# Nanobody mutations against a Microbacterium colicin D immunity domain protein

The target is the colicin D immunity protein domain-containing protein from Microbacterium.

Target sequence: MSDSVSAYNASLVAEIACQYDRRGSGEADLVEFESFVASRVGLFERDGSGVRDATSALVAELEHIRYTSDIEHQEIARAVDGYLVTFARPQTRNGRETALR

Starting nanobody, numbered sequentially: QVQLQESGGGLVQAGGSLRLSCAASGNISNFLVMGWYRQAPGKEREFVAGILYNGYTFYADSVKGRFTISRDNAKNTVYLQMNSLKPEDTAVYYCAVRRYSDSDGSRIDEYWGQGTQVTVSS

Backbone model:
Amino acid sequence: MSDSVSAYNASLVAEIACQYDRRGSGEADLVEFESFVASRVGLFERDGSGVRDATSALVAELEHIRYTSDIEHQEIARAVDGYLVTFARPQTRNGRETALR
Amino acid sequence: QVQLQESGGGLVQAGGSLRLSCAASGNISNFLVMGWYRQAPGKEREFVAGILYNGYTFYADSVKGRFTISRDNAKNTVYLQMNSLKPEDTAVYYCAVRRYSDSDGSRIDEYWGQGTQVTVSS
Repeated sequence: MSDSVSAYNASLVAEIACQYDRRGSGEADLVEFESFVASRVGLFERDGSGVRDATSALVAELEHIRYTSDIEHQEIARAVDGYLVTFARPQTRNGRETALR
Repeated sequence: QVQLQESGGGLVQAGGSLRLSCAASGNISNFLVMGWYRQAPGKEREFVAGILYNGYTFYADSVKGRFTISRDNAKNTVYLQMNSLKPEDTAVYYCAVRRYSDSDGSRIDEYWGQGTQVTVSS
């Protein structure tokens, strides 16, 4: 059993990262991003990594933030970054660096 | 600077339970996710469970329903409650924390513990 993200699922996570990087900052743009992520949940295979269920949980968290946060951009970025650092392969993190200390 | 110390590993019979702890020293107020990974001999390190800054949790498919990750903010400590343990859960378990850099929110720092052995006998 492998919990690493499969190549197919990694391509889906990369699409989410790309869409996130291209999103606008308005309320309609955040709803569009949430809808995009929601539309991808069913495409994930169960590859052992848990990424399918985590993507569904991200959609729920984005909705929660949108309804409850006065500073939703920061909260959305923090939630998306946490998901991406867990499941994205390094080349899909849009130049982010990991420092080992 | 963040240092992580795991504890709670050991030998347990199949069907039993263990609770792992990961104590963080240093400032983790900007953390993104704290999580557990495991590595069995001859295998790649694999994700087990993670908890986001706001309490949302993620689990590997193989442990969902049996393992629970939780966090005590006051103690800067993350727990992994492992129930219904199976021999295939035998591994070294590592704690990891990822957080935004103190100086640059676009950079993410990653910290790892030394690991704690979990052995599940049949």

Every structure here is a prediction, and every verdict on binding is computed from those structures rather than measured.

## Y53->F and Y56->R

Together, Y53->F and Y56->R in CDR2 are predicted to be harmful. One removes a hydroxyl, and the other trades an aromatic ring for a positive charge. Neither the starting design nor the mutant can be placed reliably on the target, so contacts offer no explanation. The starting design remains the current lead.

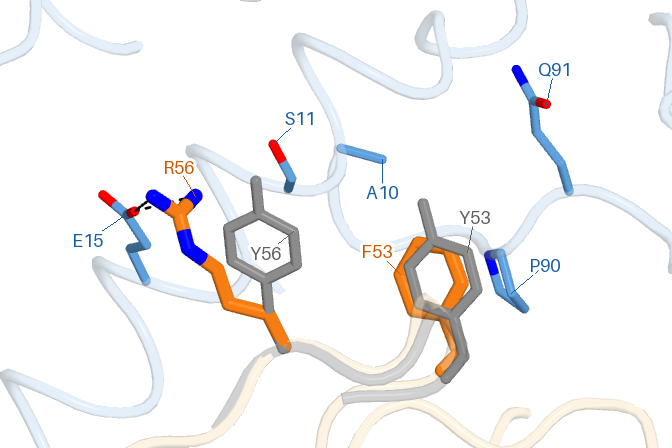
Y53->F and Y56->R near target E15, P90 and Q91, with the old binder laid onto the new pose, old side chains in gray, new ones in orange and target residues in blue. The close-ups each come from a single predicted structure, whose polar contacts are dashed; the text follows the consensus of the predictions, so the two can differ.

## E110->M

With E110->M in CDR3, the nanobody is expected to be a weaker binder, and glutamate stays. Methionine replaces a negative charge with a flexible hydrophobic chain, but the binding mode is too uncertain to show why that matters.

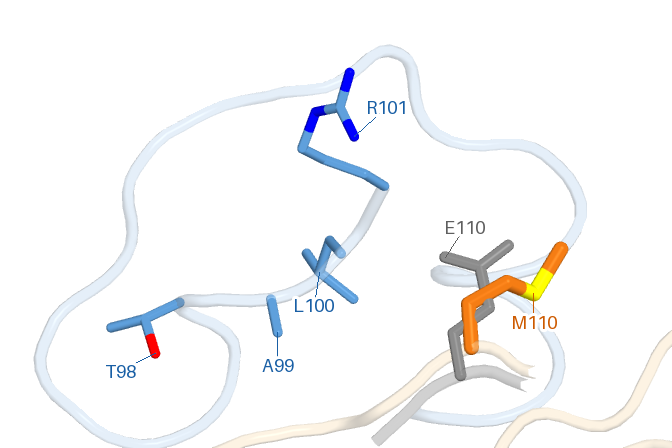
E110->M beside target T98, A99, L100 and R101.

## Y53->N

The CDR2 mutation Y53->N is predicted to be harmful and is dropped. Asparagine can still form hydrogen bonds but offers much less packing surface than tyrosine. Without a dependable pose, no particular contact can be blamed.

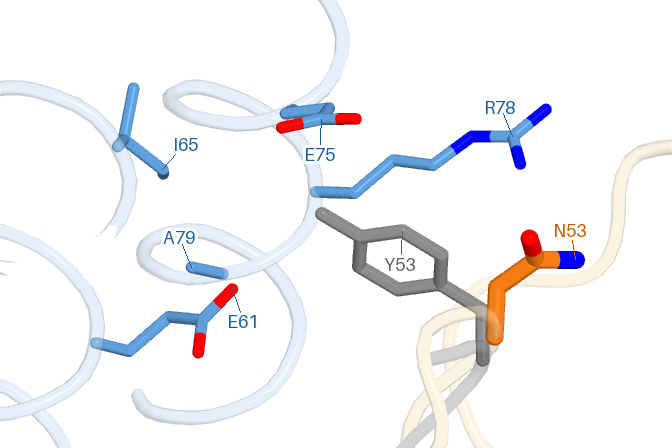
Y53->N with target E61, I65, E75, R78 and A79.

## V33->I

V33->I in CDR1 is expected to give a weaker binder than the current lead. The side chain grows by just one carbon, and the docking remains too uncertain to explain the result. Valine is retained.

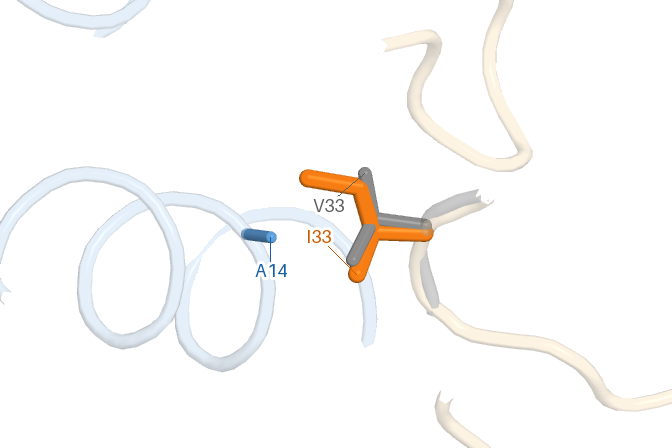
V33->I near target A14, with the old binder laid onto the new pose.

## Y100->R

In CDR3, Y100->R is predicted to be harmful, so tyrosine stays. A ring gives way to a long, positively charged side chain, but neither version settles on the target well enough for a comparison of contacts.

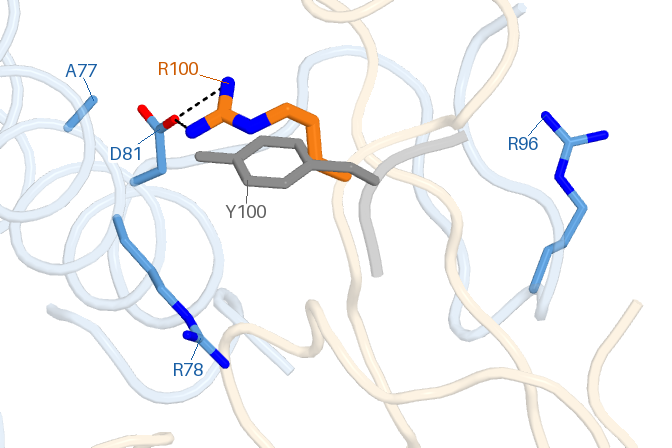
Y100->R with target A77, R78, D81 and R96.

## S29->N and Y111->E

The mutant combining S29->N in CDR1 with Y111->E in CDR3 is expected to be a weaker binder and is set aside. It enlarges a polar side chain and replaces a ring with an acid. Its placement is unresolved, and the two effects cannot be separated.

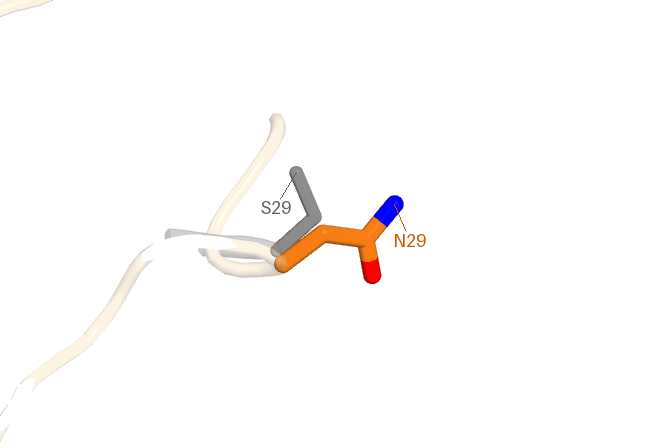
S29->N, with no target residue near enough to be drawn.

## F31->I and Y56->F

F31->I in CDR1 and Y56->F in CDR2 are predicted to be helpful as a pair. The nanobody now takes a defined pose, with its F56 resting against target A57 and E61, while its I31 makes no consistent contact.

A ring without a hydroxyl may sit more easily against alanine and the carbon stem of glutamate, although neither mutation is tested alone. Both carry forward into the current lead.

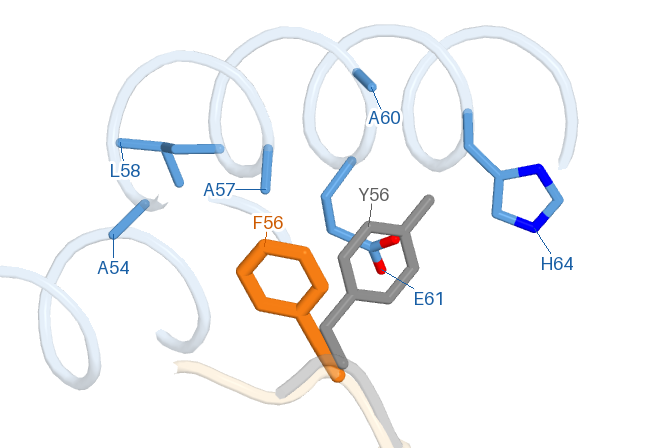
Y56->F with target residues including A57, A60, E61 and H64.

## L52->P, F58->G and Y59->H

Combining L52->P, F58->G and Y59->H in CDR2 is predicted to be very harmful. In the current lead, binder L52 touches target G82, binder F58 lies against target A54, Y83 and F87, and binder Y59 grazes target S49 and G50. The mutant loses its defined pose and is discarded.

Removing the F58 ring from a hydrophobic patch is a plausible cause, as is distortion of the loop by proline, but their shares are unknown.

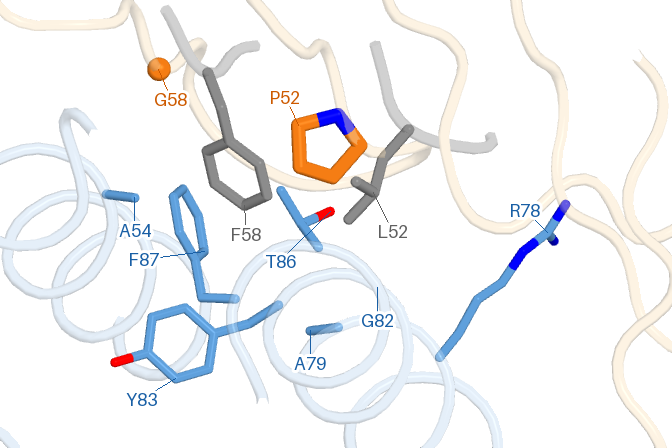
F58->G and L52->P with target residues including A54, G82, Y83 and F87.

## L52->F, G105->K and D109->N

With L52->F in CDR2 and G105->K and D109->N in CDR3, the nanobody is expected to be a much stronger binder. Where leucine meets only target G82, F52 also reaches target A57, E61 and Y83. Binder N109 gains a contact with target E97, while position 105 has no steady partner before or after.

Elsewhere, the binder's I31 backbone gains a hydrogen bond to target R78 and its Y53 meets target A79, though its F56 leaves target A57. The larger ring probably fills the space between target helices better, and removing the binder's D109 charge may ease the approach to target E97. No mutation can be credited alone, and all three join the current lead.

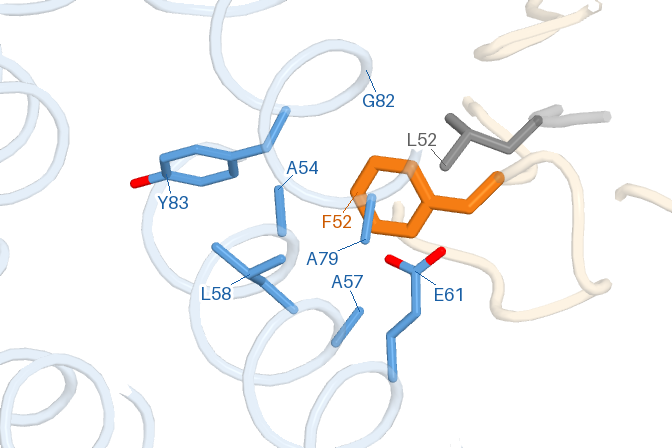
L52->F with target residues including A57, E61, G82 and Y83.

## I108->E

I108->E in CDR3 is predicted to be very harmful. Isoleucine makes a hydrophobic contact with target V85, whereas the mutant has no reliable placement. A carboxylate is probably costly to bury against valine, and nearby target D81 and E97 may repel it. The current lead is unchanged.

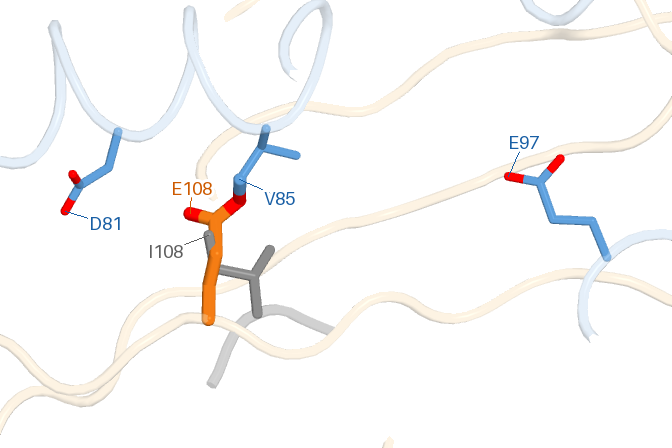
I108->E beside target D81, V85 and E97.

## F52->Y

The F52->Y mutant is expected to be a much weaker binder, so phenylalanine stays. Its ring sits among target A57, E61, G82 and Y83, and adding a single hydroxyl leaves the whole pose uncertain. This suggests a snug site with either no room or no hydrogen-bond partner for a polar tip.

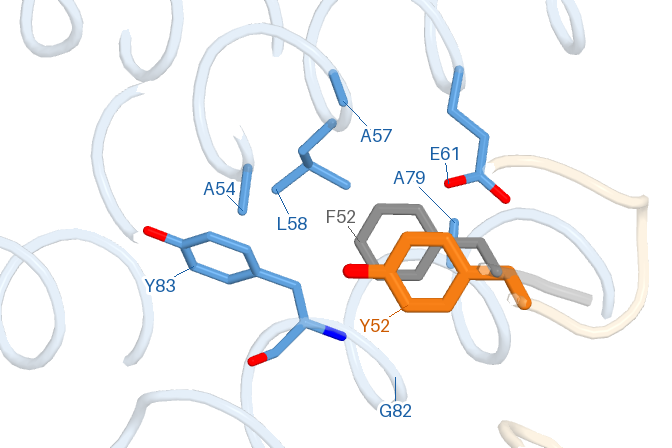
F52->Y with target residues including A57, L58, E61, G82 and Y83.

## I108->V

I108->V is predicted to be helpful and enters the current lead. Valine keeps the contact with target V85, adds one with target L100, and forms a backbone-to-backbone hydrogen bond with target T98. The pose shifts: binder S101 gains a hydrogen bond to target E97, and framework F47 moves from target F87 to S49 and G50.

A smaller side chain that is still hydrophobic may let CDR3 lie closer to the target's C-terminal tail.

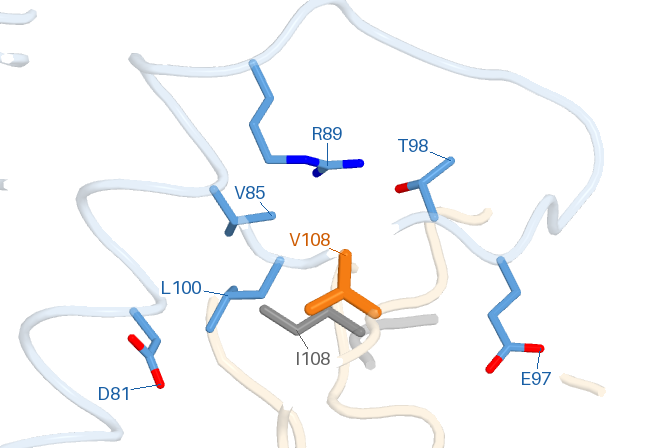
I108->V with target residues including V85, E97, T98 and L100.

## R98->A and K105->P

A weaker binder is expected from R98->A and K105->P in CDR3, and neither is kept. Alanine still touches target V85, as arginine does, but proline loses the lysine's faint contacts with target Q74 and L100. The pose shifts, taking binder F47 toward target T86 and F87 and separating binder D61 from target R46. These changes do not reveal which mutation is responsible.

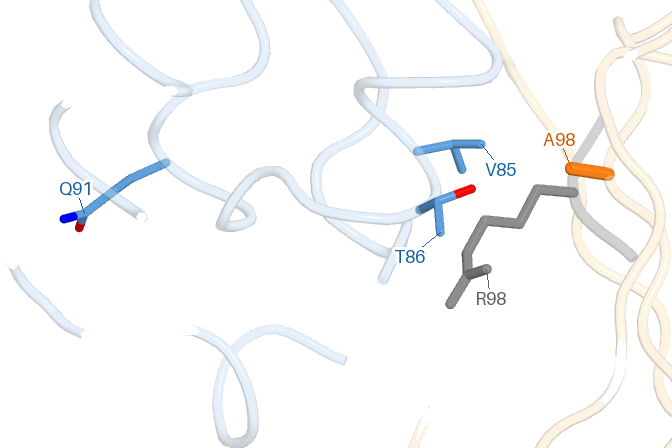
R98->A beside target V85, T86 and Q91.

## Y53->N, R98->F and R107->K

The combination of Y53->N, R98->F and R107->K is predicted to be very harmful. Binder Y53 hydrogen-bonds to target E75 and lies against E75, R78 and A79, whereas asparagine only brushes R78. Binder F98 preserves the contact with target V85.

Binder R107 spans target E97, T98 and A99, forming a salt bridge with E97 and a hydrogen bond to its backbone. Lysine merely rests against E97, suggesting that charge alone cannot replace arginine's broad guanidinium group. The losses at binder positions 53 and 107 may both contribute, and the current lead stands.

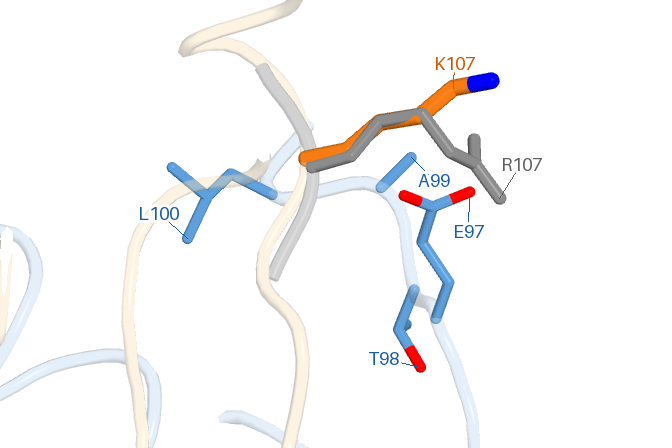
R107->K with target E97, T98, A99 and L100.

## R98->P

On its own, R98->P is predicted to be helpful, and this mutant becomes the current lead. Proline retains the contact with target V85. Binder V33 gains target G82 as binder F52 loses it, and binder F47 moves from target S49 and G50 to T86 and F87.

Every residue tried at position 98 touches target V85, so that contact does not explain the gain. Proline may hold the base of CDR3 in a suitable shape. Alanine and phenylalanine appear only alongside other mutations, so their own effects are unknown.

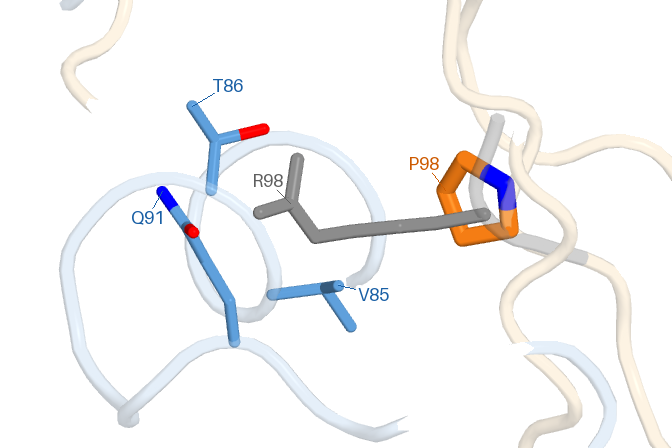
R98->P beside target V85, T86 and Q91.

## G55->P, S101->R and R107->K

With G55->P, S101->R and R107->K, the nanobody is expected to be a much weaker binder, and none is carried forward. Proline loses glycine's slight contact with target E61. Binder R101 only skims target E97, to which serine hydrogen-bonds, and binder K107 keeps none of arginine's steady contacts with the tail.

The pose also shifts, bringing like charges together: binder D61 near target D53, and binder K64 near target R46. Losing the hold on target E97 is a likely cause, though proline may also strain CDR2.

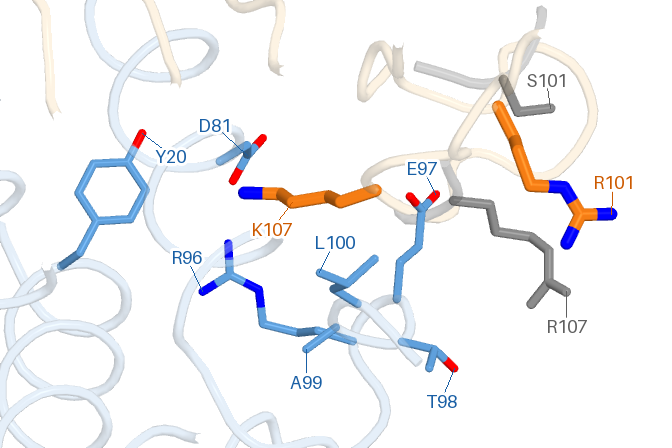
R107->K and S101->R with target residues including R96, E97, T98 and A99.

## The overall best design and what the target favors

The best design carries F31->I, L52->F, Y56->F, R98->P, G105->K, I108->V and D109->N. Its interface is confidently predicted, and it is expected to be a much stronger binder than the starting nanobody.

Final sequence: QVQLQESGGGLVQAGGSLRLSCAASGNISNILVMGWYRQAPGKEREFVAGIFYNGFTFYADSVKGRFTISRDNAKNTVYLQMNSLKPEDTAVYYCAVPRYSDSDKSRVNEYWGQGTQVTVSS

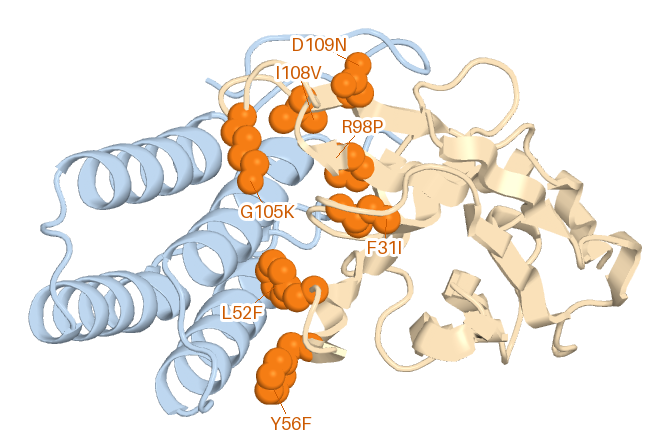
The whole final complex, with the target in pale blue, the binder in pale orange and side chains that differ from the start as orange spheres.

Against the target's helices, the predictions favor aromatic side chains. Binder F52 sits among target A57, L58, E61, A79 and Y83, binder F56 covers target A60, E61 and H64, and binder F47 and F58 share target F87. Polar contacts accompany them, from binder N54, K64 and Y100 to target E61, D53 and D81 respectively.

Along the target's tail, the predictions favor close backbone pairing with CDR3, a small hydrophobic valine at binder position 108 and proline at 98. Target E97 is met by a hydroxyl, a guanidinium and a neutral amide from binder S101, R107 and N109.

The clearest things to avoid in the binder, by these predictions, are a hydroxyl on the ring at 52 and an acid at 108. Stripping the ring from 58 or replacing R107 with lysine also looks unfavorable, although that evidence comes only from combined mutations.